Designing a nanobody against an APC4 WD40 protein

The starting design is a 121-residue nanobody that lies along the strands of its target, an anaphase-promoting complex subunit 4 WD40 domain-containing protein from flowering plants. All structures and binding effects here are computed predictions, not laboratory measurements.

Target sequence: MEGIRYYEKGALALSGMPDAQSKPVLLCSLNDNTVRLYDLPSFSDRGRIFSKQEIRAIQAGPGGLFFTGDGTGELKVWQWVIDGSQTK

Starting design: QVQLVESGGGLVQAGGSLRLSCAASGRTFSNNDMGWFRQAPGKEREFVAVVNGSGGRTDYAHSVKGRFTISRDNAKNTVYLQMNSLKPEDTAVYYCAVSDGEGLFNLGFYWGQGTQVTVSS

Structure prediction before any mutation:
């Protein structure tokens, strides 16, 4: 397997977890106030979460939940869903 | 009903430029992240670019940084992708996406039907 190259940003926290379709995803928070998402094992770029502060902890939870903690002490709860292309 | 309609795709020679547009309707998305993804034949869909609701924050996939620029016009409920210095590897169907909450990823957002971009060598 070949790794993903980063040019200019520091990684702060890493967490692997399944999405709502049981596909493995890597979450990587960076010191640019983003969380980067990658599909595994391909490392295809799956997107970004913007945060106001550095995300210092990422933890998978039960039932498709995951949690992030930032430098201000804020805890956020996230829910994986199946693609929302047909959601009202 | 939420609809996203992409336009501006086409055939272009390597080194050329295209500007994609995506008009959102059914609700206002001025507080939601908007962005672009692409899928080449036989490959997984991949992230291209994202812009936050105010337009003040942007981010790009490494492969397009410096060549592509995302922007939005909240008065028109529209997101744009200016693609410069196009390469054959940019050939893909480009999809517009809008988050239904925080973050632009596969959690609770809407997708367009896509527009084809083909870059010939």
């Amino acid at each position: 397997m070949e790794g993903i190259r980063y040019y200019e940003k520091g990684a702060l926290a890493l967490s692997g977890m399944p999405d709502a379709q049981s596909k493995p995803v890597l979450l990587c928070s960076l010191n640019d106030n983003t969380v980067r998402l990658y599909d595994l094992p391909s490392f295809s770029d799956r997107g970004r979460i913007f945060s106001k502060q550095e995300i210092r902890a990422i933890q998978a939870g039960p039932g498709g939940l995951f949690f992030t903690g930032d430098g201000t002490g804020e805890l956020k709860v996230w829910q994986w869903v199946i693609d929302g292309s047909q959601t009202k | 009903q939420v609809q996203l309609v992409e336009s501006g795709g086409g055939l272009v020679q390597a080194g050329g430029s295209l500007r994609l547009s995506c008009a959102a309707s059914g609700r206002t998305f001025s507080n939601n992240d908007m962005g672009w993804f692409r899928q080449a034949p036989g490959k997984e869909r991949e992230f291209v670019a994202v812009v936050n609701g105010s337009g003040g924050r942007t981010d790009y996939a490494h492969s397009v940084k410096g060549r592509f620029t995302i922007s939005r016009d909240n008065a028109k409920n529209t997101v744009y992708l200016q693609m410069n210095s196009l390469k054959p590897e940019d050939t893909a169907v480009y999809y517009c996406a809008v988050s239904d909450g925080e973050g632009l990823f596969n959690l609770g957002f809407y997708w367009g039907q896509g527009t084809q971009v083909t870059v010939s060598s």

Numbering is sequential along each chain, with no antibody scheme, and residues are the binder's unless marked as the target's. Framework F47 pairs its backbone with target D45, and F37 rests on target R46. In CDR2, V50, N52 and R57 gather around target F50, while D59 forms salt bridges with target R36 and R48. CDR3 runs toward the target's tryptophans. Each trial mutates the best design so far, which changes only when a variant improves on it.

In the first trial, T58 of CDR2 grazes target F50, and F105 of CDR3 lies against target L37, I49, W78 and W80. Do T58Y and F105W leave the target more firmly bound? No, predicted binding is far weaker, and the model finds no reliable pose. Tryptophan may overfill this hydrophobic patch, though the larger tyrosine could also be responsible.

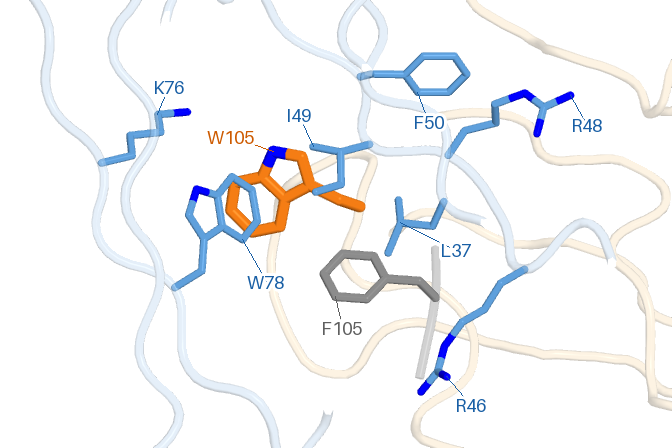
F105W on the earlier pose near target L37, I49 and W78, with the old side chain gray, the new one orange and target residues blue. Dashes in these pictures mark polar contacts in a single prediction; only those that persist from model to model count as bonds in the text.

In CDR3, N106 brushes target R46 and V81, F109 brushes target G84 and S85, and Y110 brushes target G84. Do N106G, F109L and Y110H together improve or spoil binding? They improve predicted binding greatly, and all are carried forward. H110 now packs against target G84, while G106 and L109 make only light contact. Glycine may let the loop settle more easily, but no single mutation can be credited.

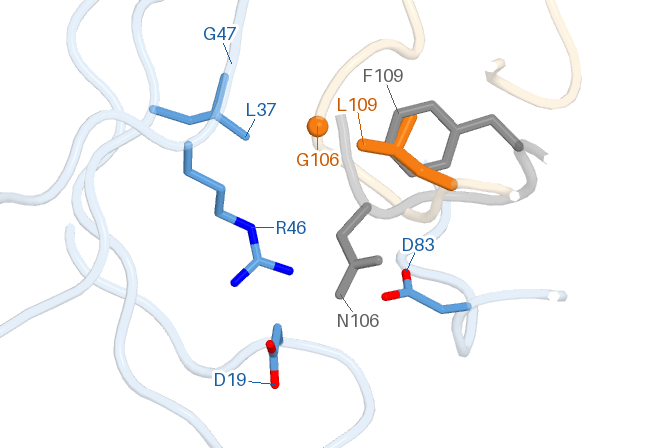
N106G and F109L near target R46, G47 and D83.

G106 skims target R46, and L109 skims target D83 and G84. True or false: G106Q with L109Y costs some binding? True, the prediction is weaker. The pose shifts, Q106 meets target V81, and the Y109 backbone hydrogen-bonds to target D83 and G84. These new contacts do not explain the loss, though the loop may miss glycine's flexibility.

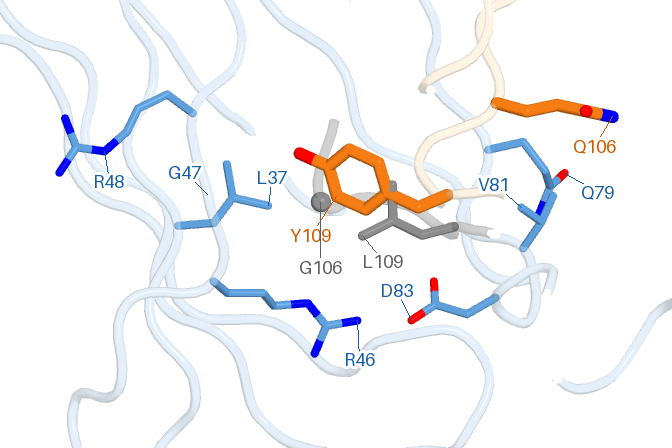
L109Y and G106Q near target R46, V81 and D83.

D59 holds its salt bridges to target R36 and R48, L109 lightly touches target D83 and G84, and H110 rests on target G84. Is a variant with D59V, L109K and H110Y better or worse? Much worse, with no dependable pose predicted. Valine cannot pair with the arginines, which is a likely cause, although the other mutations may contribute.

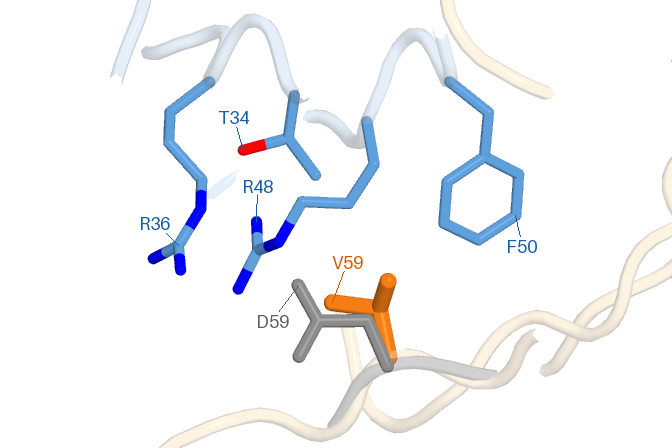
D59V on the earlier pose near target R36, R48 and F50.

D33 of CDR1 and T58 of CDR2 each just reach target F50. Could D33E and T58N weaken the interaction? Yes, it is predicted to weaken sharply, and no convincing pose emerges. Such faint contacts do not account for this. Position 58 also changed in the first trial, so threonine may help shape CDR2.

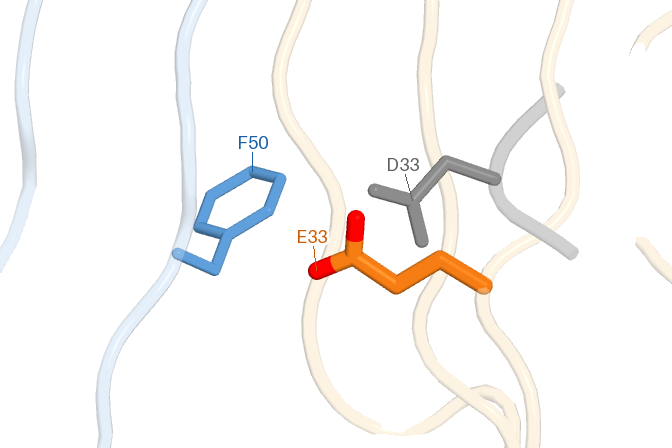
D33E beside target F50.

In the best design so far, CDR3 residues D100, G101 and L104 have no lasting contact with the target. Do D100P, G101N and L104D give a firmer hold? Yes, the modelled hold is firmer, and all are kept. D104 packs against target W78, P100 grazes target V81, and N101 grazes target Q79 and V81. Proline may steady the loop, although its share of the gain is unknown.

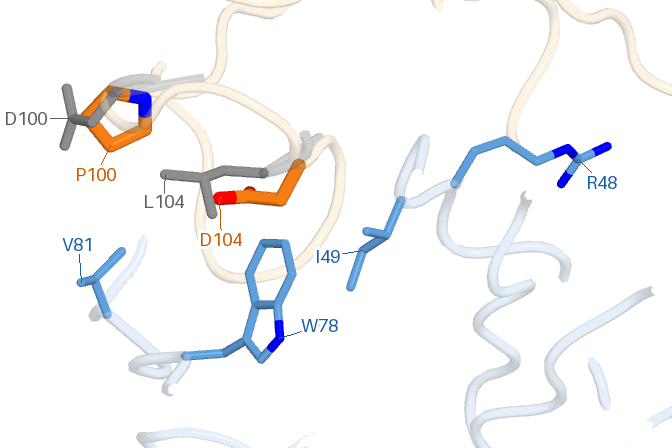
L104D and D100P near target I49, W78 and V81.

N52 rests on target F50 and D104 on target W78, while the L109 backbone now bonds to target D83 and G84. Do N52H, D104E and L109I help or harm? They harm predicted binding severely. E104 gains a salt bridge and hydrogen bonds with target R48, but the pose shifts. H52 leaves target F50, I109 loses the backbone bonds, and F37 leaves target R46. A new salt bridge apparently cannot repay losses across the interface.

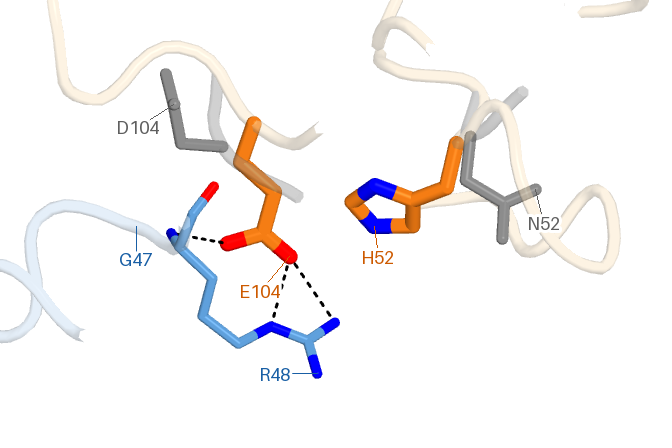
D104E and N52H near target G47 and R48, with the old binder laid onto the new pose.

N52 still lies against target F50, and H110 now only brushes target G84. True or false: N52D with H110Y sacrifices binding? False, predicted binding rises, and this becomes the best design so far. D52 keeps the contact with target F50, and the restored Y110 packs against target G84. Aspartate retains asparagine's shape and may suit the nearby target arginines, while tyrosine offers a broader ring, but their effects cannot be separated.

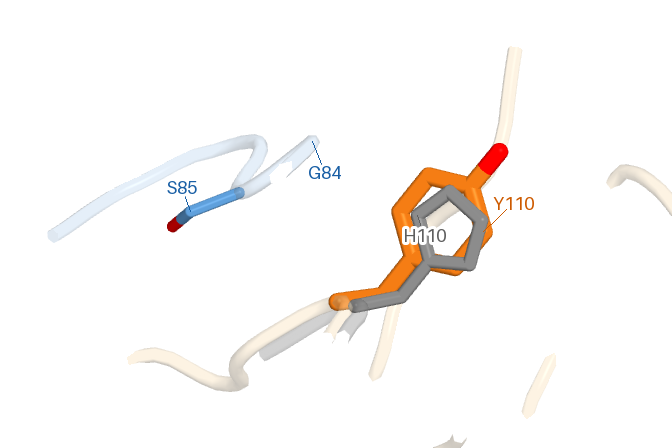
H110Y near target G84 and S85.

D59 pairs with target R36 and R48, the G106 backbone bonds to target R46, and Y110 covers target G84. Do D59N, G106Y and Y110M make a better or worse binder? The prediction is far worse, and the nanobody docks differently. N59 bonds to the backbone of target K52, Y106 moves to target F50, S51 and K52, and M110 has no lasting contact. Asparagine matches aspartate in size, which hints that charge matters at 59.

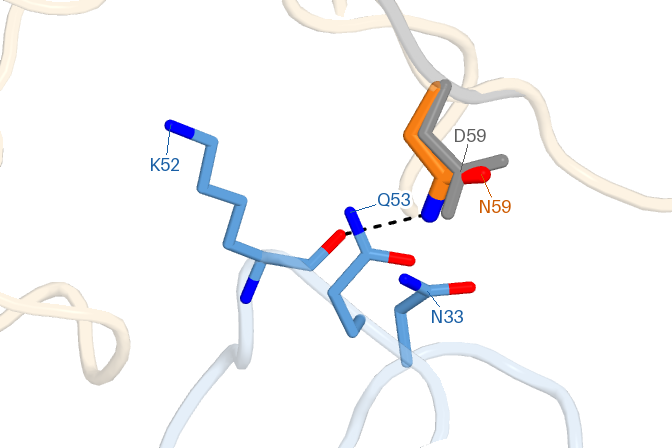
D59N near target N33, K52 and Q53, with the old binder laid onto the new pose.

E102 has no stable contact, F105 now pairs its backbone with target R48, and G108 skims target V81 and D83. Could E102P, F105S and G108A loosen the complex? Yes, predicted binding falls steeply, with no trustworthy pose. Proline and alanine restrict the backbone and serine removes a large ring, so CDR3 may no longer take the shape it needs.

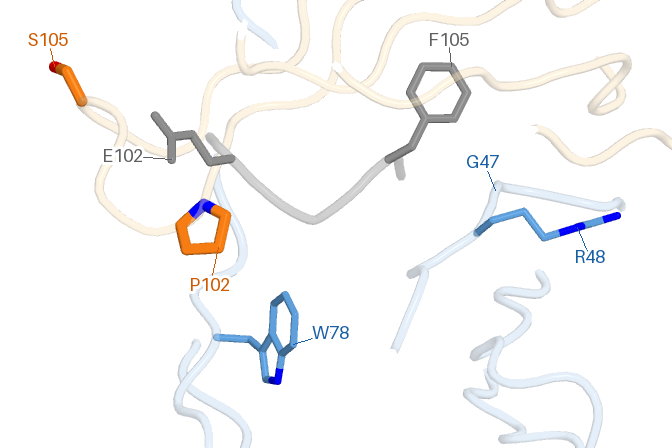
F105S and E102P on the earlier pose near target G47, R48 and W78.

R57 bonds to the backbone of target N33 and S51 and lies on target F50. G103 grazes target I49, F50 and W78, and D104 packs against target I49 and W78. Do R57N, G103V and D104Y tighten the grip? No, the computed grip is much weaker, despite new contacts with target G84 and Q86. Y104 keeps the packing, and V103 only brushes target Q79. N57 stays on target F50 but loses the hydrogen bonds, probably because it is too short.

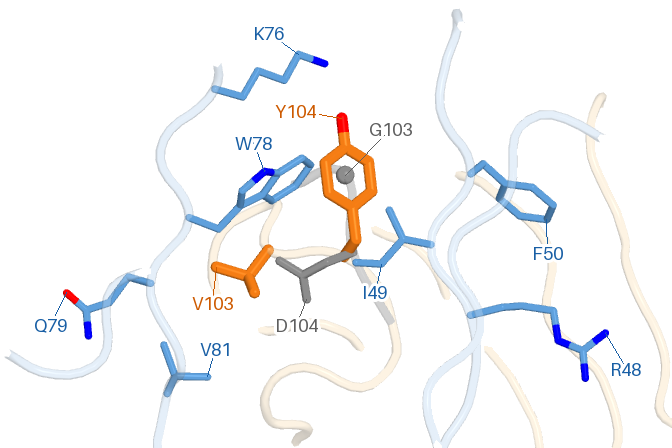
D104Y and G103V near target I49, W78 and Q79.

L107 nestles among target I49, F66, W78 and W80 and pairs its backbone with target V81. G103 skims that patch, and G106 bonds to target R46. Do G103E, G106S and L107V improve or spoil binding? They spoil it badly in the prediction. V107 keeps target F66 and W80 but loses target I49 and W78, as does D104. E103 makes no lasting contact, and S106 loses the bond to target R46. Valine may be too short for the patch, and replacing the glycines may distort the loop.

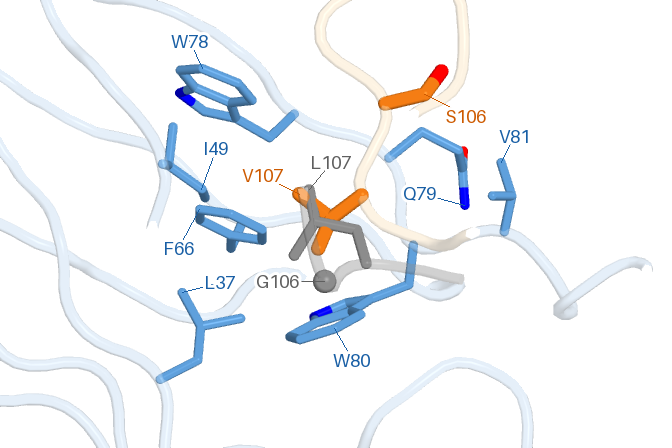
L107V and G106S near target I49, F66, W78 and W80.

R57 bonds to target N33 and S51, D104 touches target I49 and W78, and Y110 covers target G84. True or false: R57M, D104L and Y110H cost binding? True, and the predicted loss is large. L104 keeps only target W78, and H110 just grazes target G84. M57 still packs on target F50 but lacks arginine's hydrogen-bonding tip, suggesting that a long side chain alone is not enough.

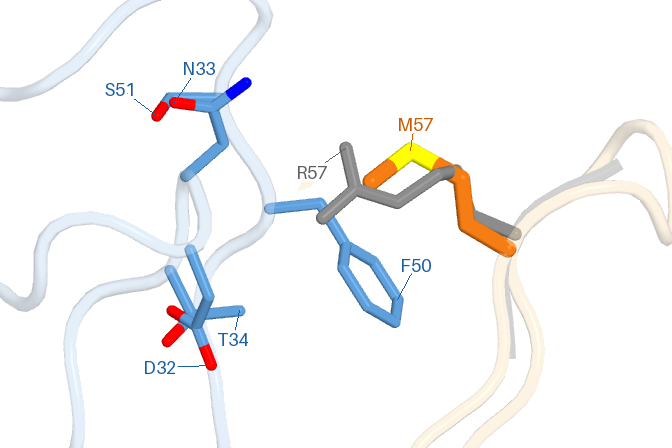
R57M near target N33, F50 and S51.

D52 sits on target F50, G103 skims target I49, F50 and W78, and L107 fills the hydrophobic patch. Is the variant with D52S, G103K and L107V better or worse? It is predicted to be far worse and finds no settled pose. This again combines a shorter residue at 107 with a bulkier one at 103, so either may matter, as may the lost aspartate.

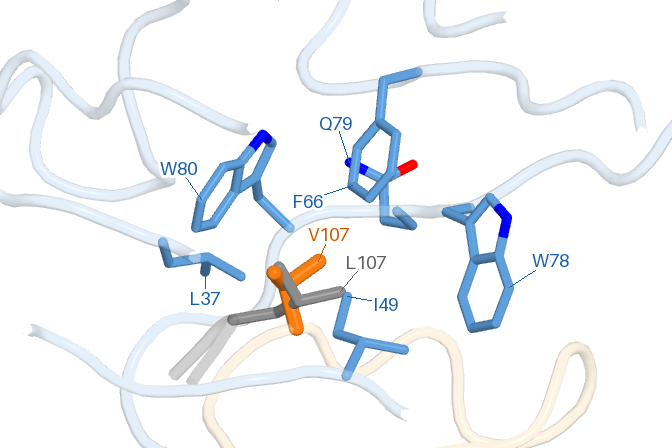
L107V near target I49, F66, W78 and W80.

R57 and D59 supply CDR2's polar links to target N33, S51, R36 and R48, while G103 lies beside target W78. Could R57Y, D59W and G103W weaken the interaction? Yes, drastically in the model, which cannot place the binder reliably. The rings probably crowd the interface, and tryptophan cannot replace the salt bridges of D59.

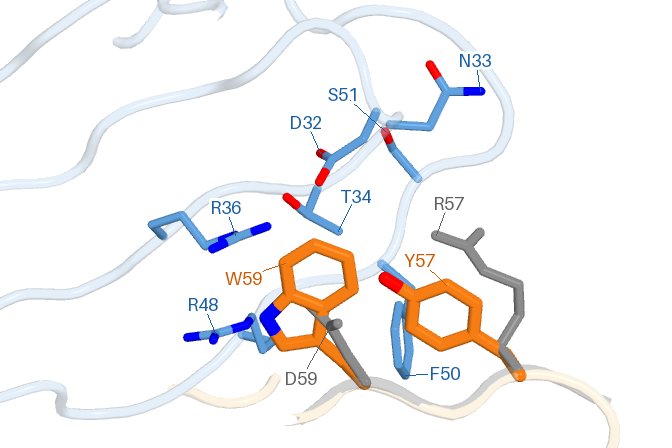
D59W and R57Y on the earlier pose near target R36, R48 and F50.

P100 brushes target V81, D104 packs against target I49 and W78, and G106 bonds to target R46. Do P100Y, D104P and G106P bind the target more firmly? No, they are predicted to bind far less firmly. Y100 has no lasting contact, and P104 keeps only target I49. P106 packs against target R46 and G47 without the hydrogen bond, plausibly because proline is rigid and has no backbone NH.

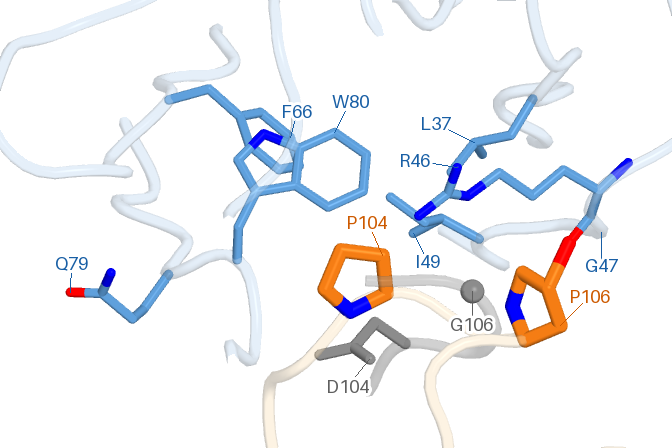
D104P and G106P near target R46, G47 and I49.

V50 lies against target R48 and F50, and G106 makes its backbone bond to target R46. Do V50T and G106P help or harm? They greatly harm predicted binding, leaving no credible pose. Proline at 106 is again a suspect, and threonine puts a polar hydroxyl into what was nonpolar packing.

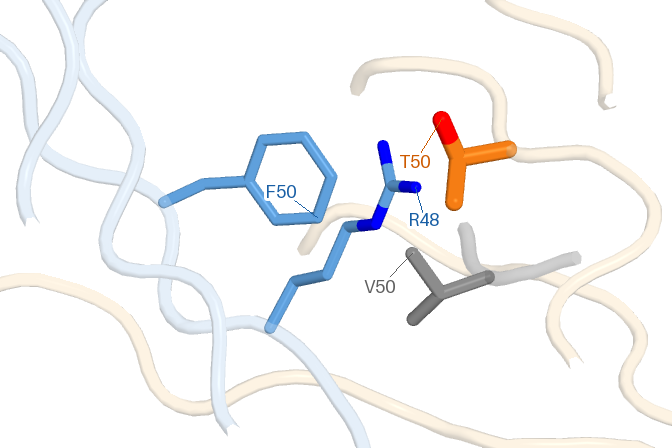
V50T near target R48 and F50.

The best design overall comes from the eighth trial. It carries N52D, D100P, G101N, L104D, N106G and F109L, with Y110 restored. Its predicted binding is far better than the starting design's, and its interface is modelled with confidence.

Final design: QVQLVESGGGLVQAGGSLRLSCAASGRTFSNNDMGWFRQAPGKEREFVAVVDGSGGRTDYAHSVKGRFTISRDNAKNTVYLQMNSLKPEDTAVYYCAVSPNEGDFGLGLYWGQGTQVTVSS

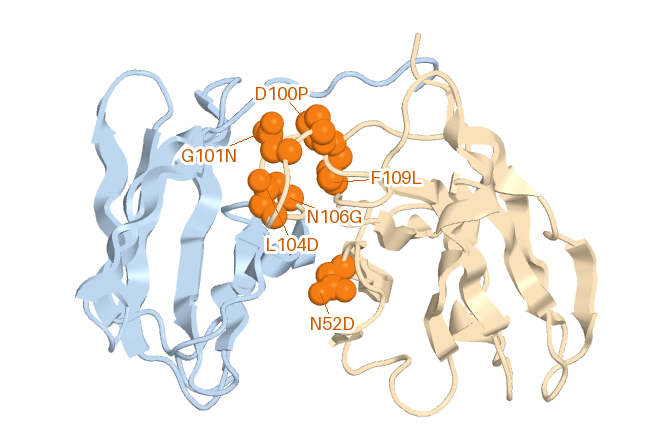
The final complex, with the target pale blue, the binder pale orange and the side chains that differ from the start as orange spheres.

Because the mutations come in groups, advice on single positions is inference. On the CDR2 side, the predictions favor a negative charge at 59 for target R36 and R48, and an arginine at 57 that reaches the backbone of target N33 and S51. Compact V50 and D52 pack against target F50, while framework F37 and F47 hold the stretch from target D45 to R48.

In CDR3, the predictions favor leucine at 107, which takes over much of the hydrophobic patch first held by F105, with D104 beside it on target I49 and W78. Backbone bonds from F105, G106, L107 and L109 fasten the loop to target R48, R46, V81, D83 and G84, and Y110 lies over target G84. The predictions argue against neutralizing 57 or 59, shortening 107, or replacing the glycines at 103 and 106, and against extra contacts that come at the price of a shifted pose.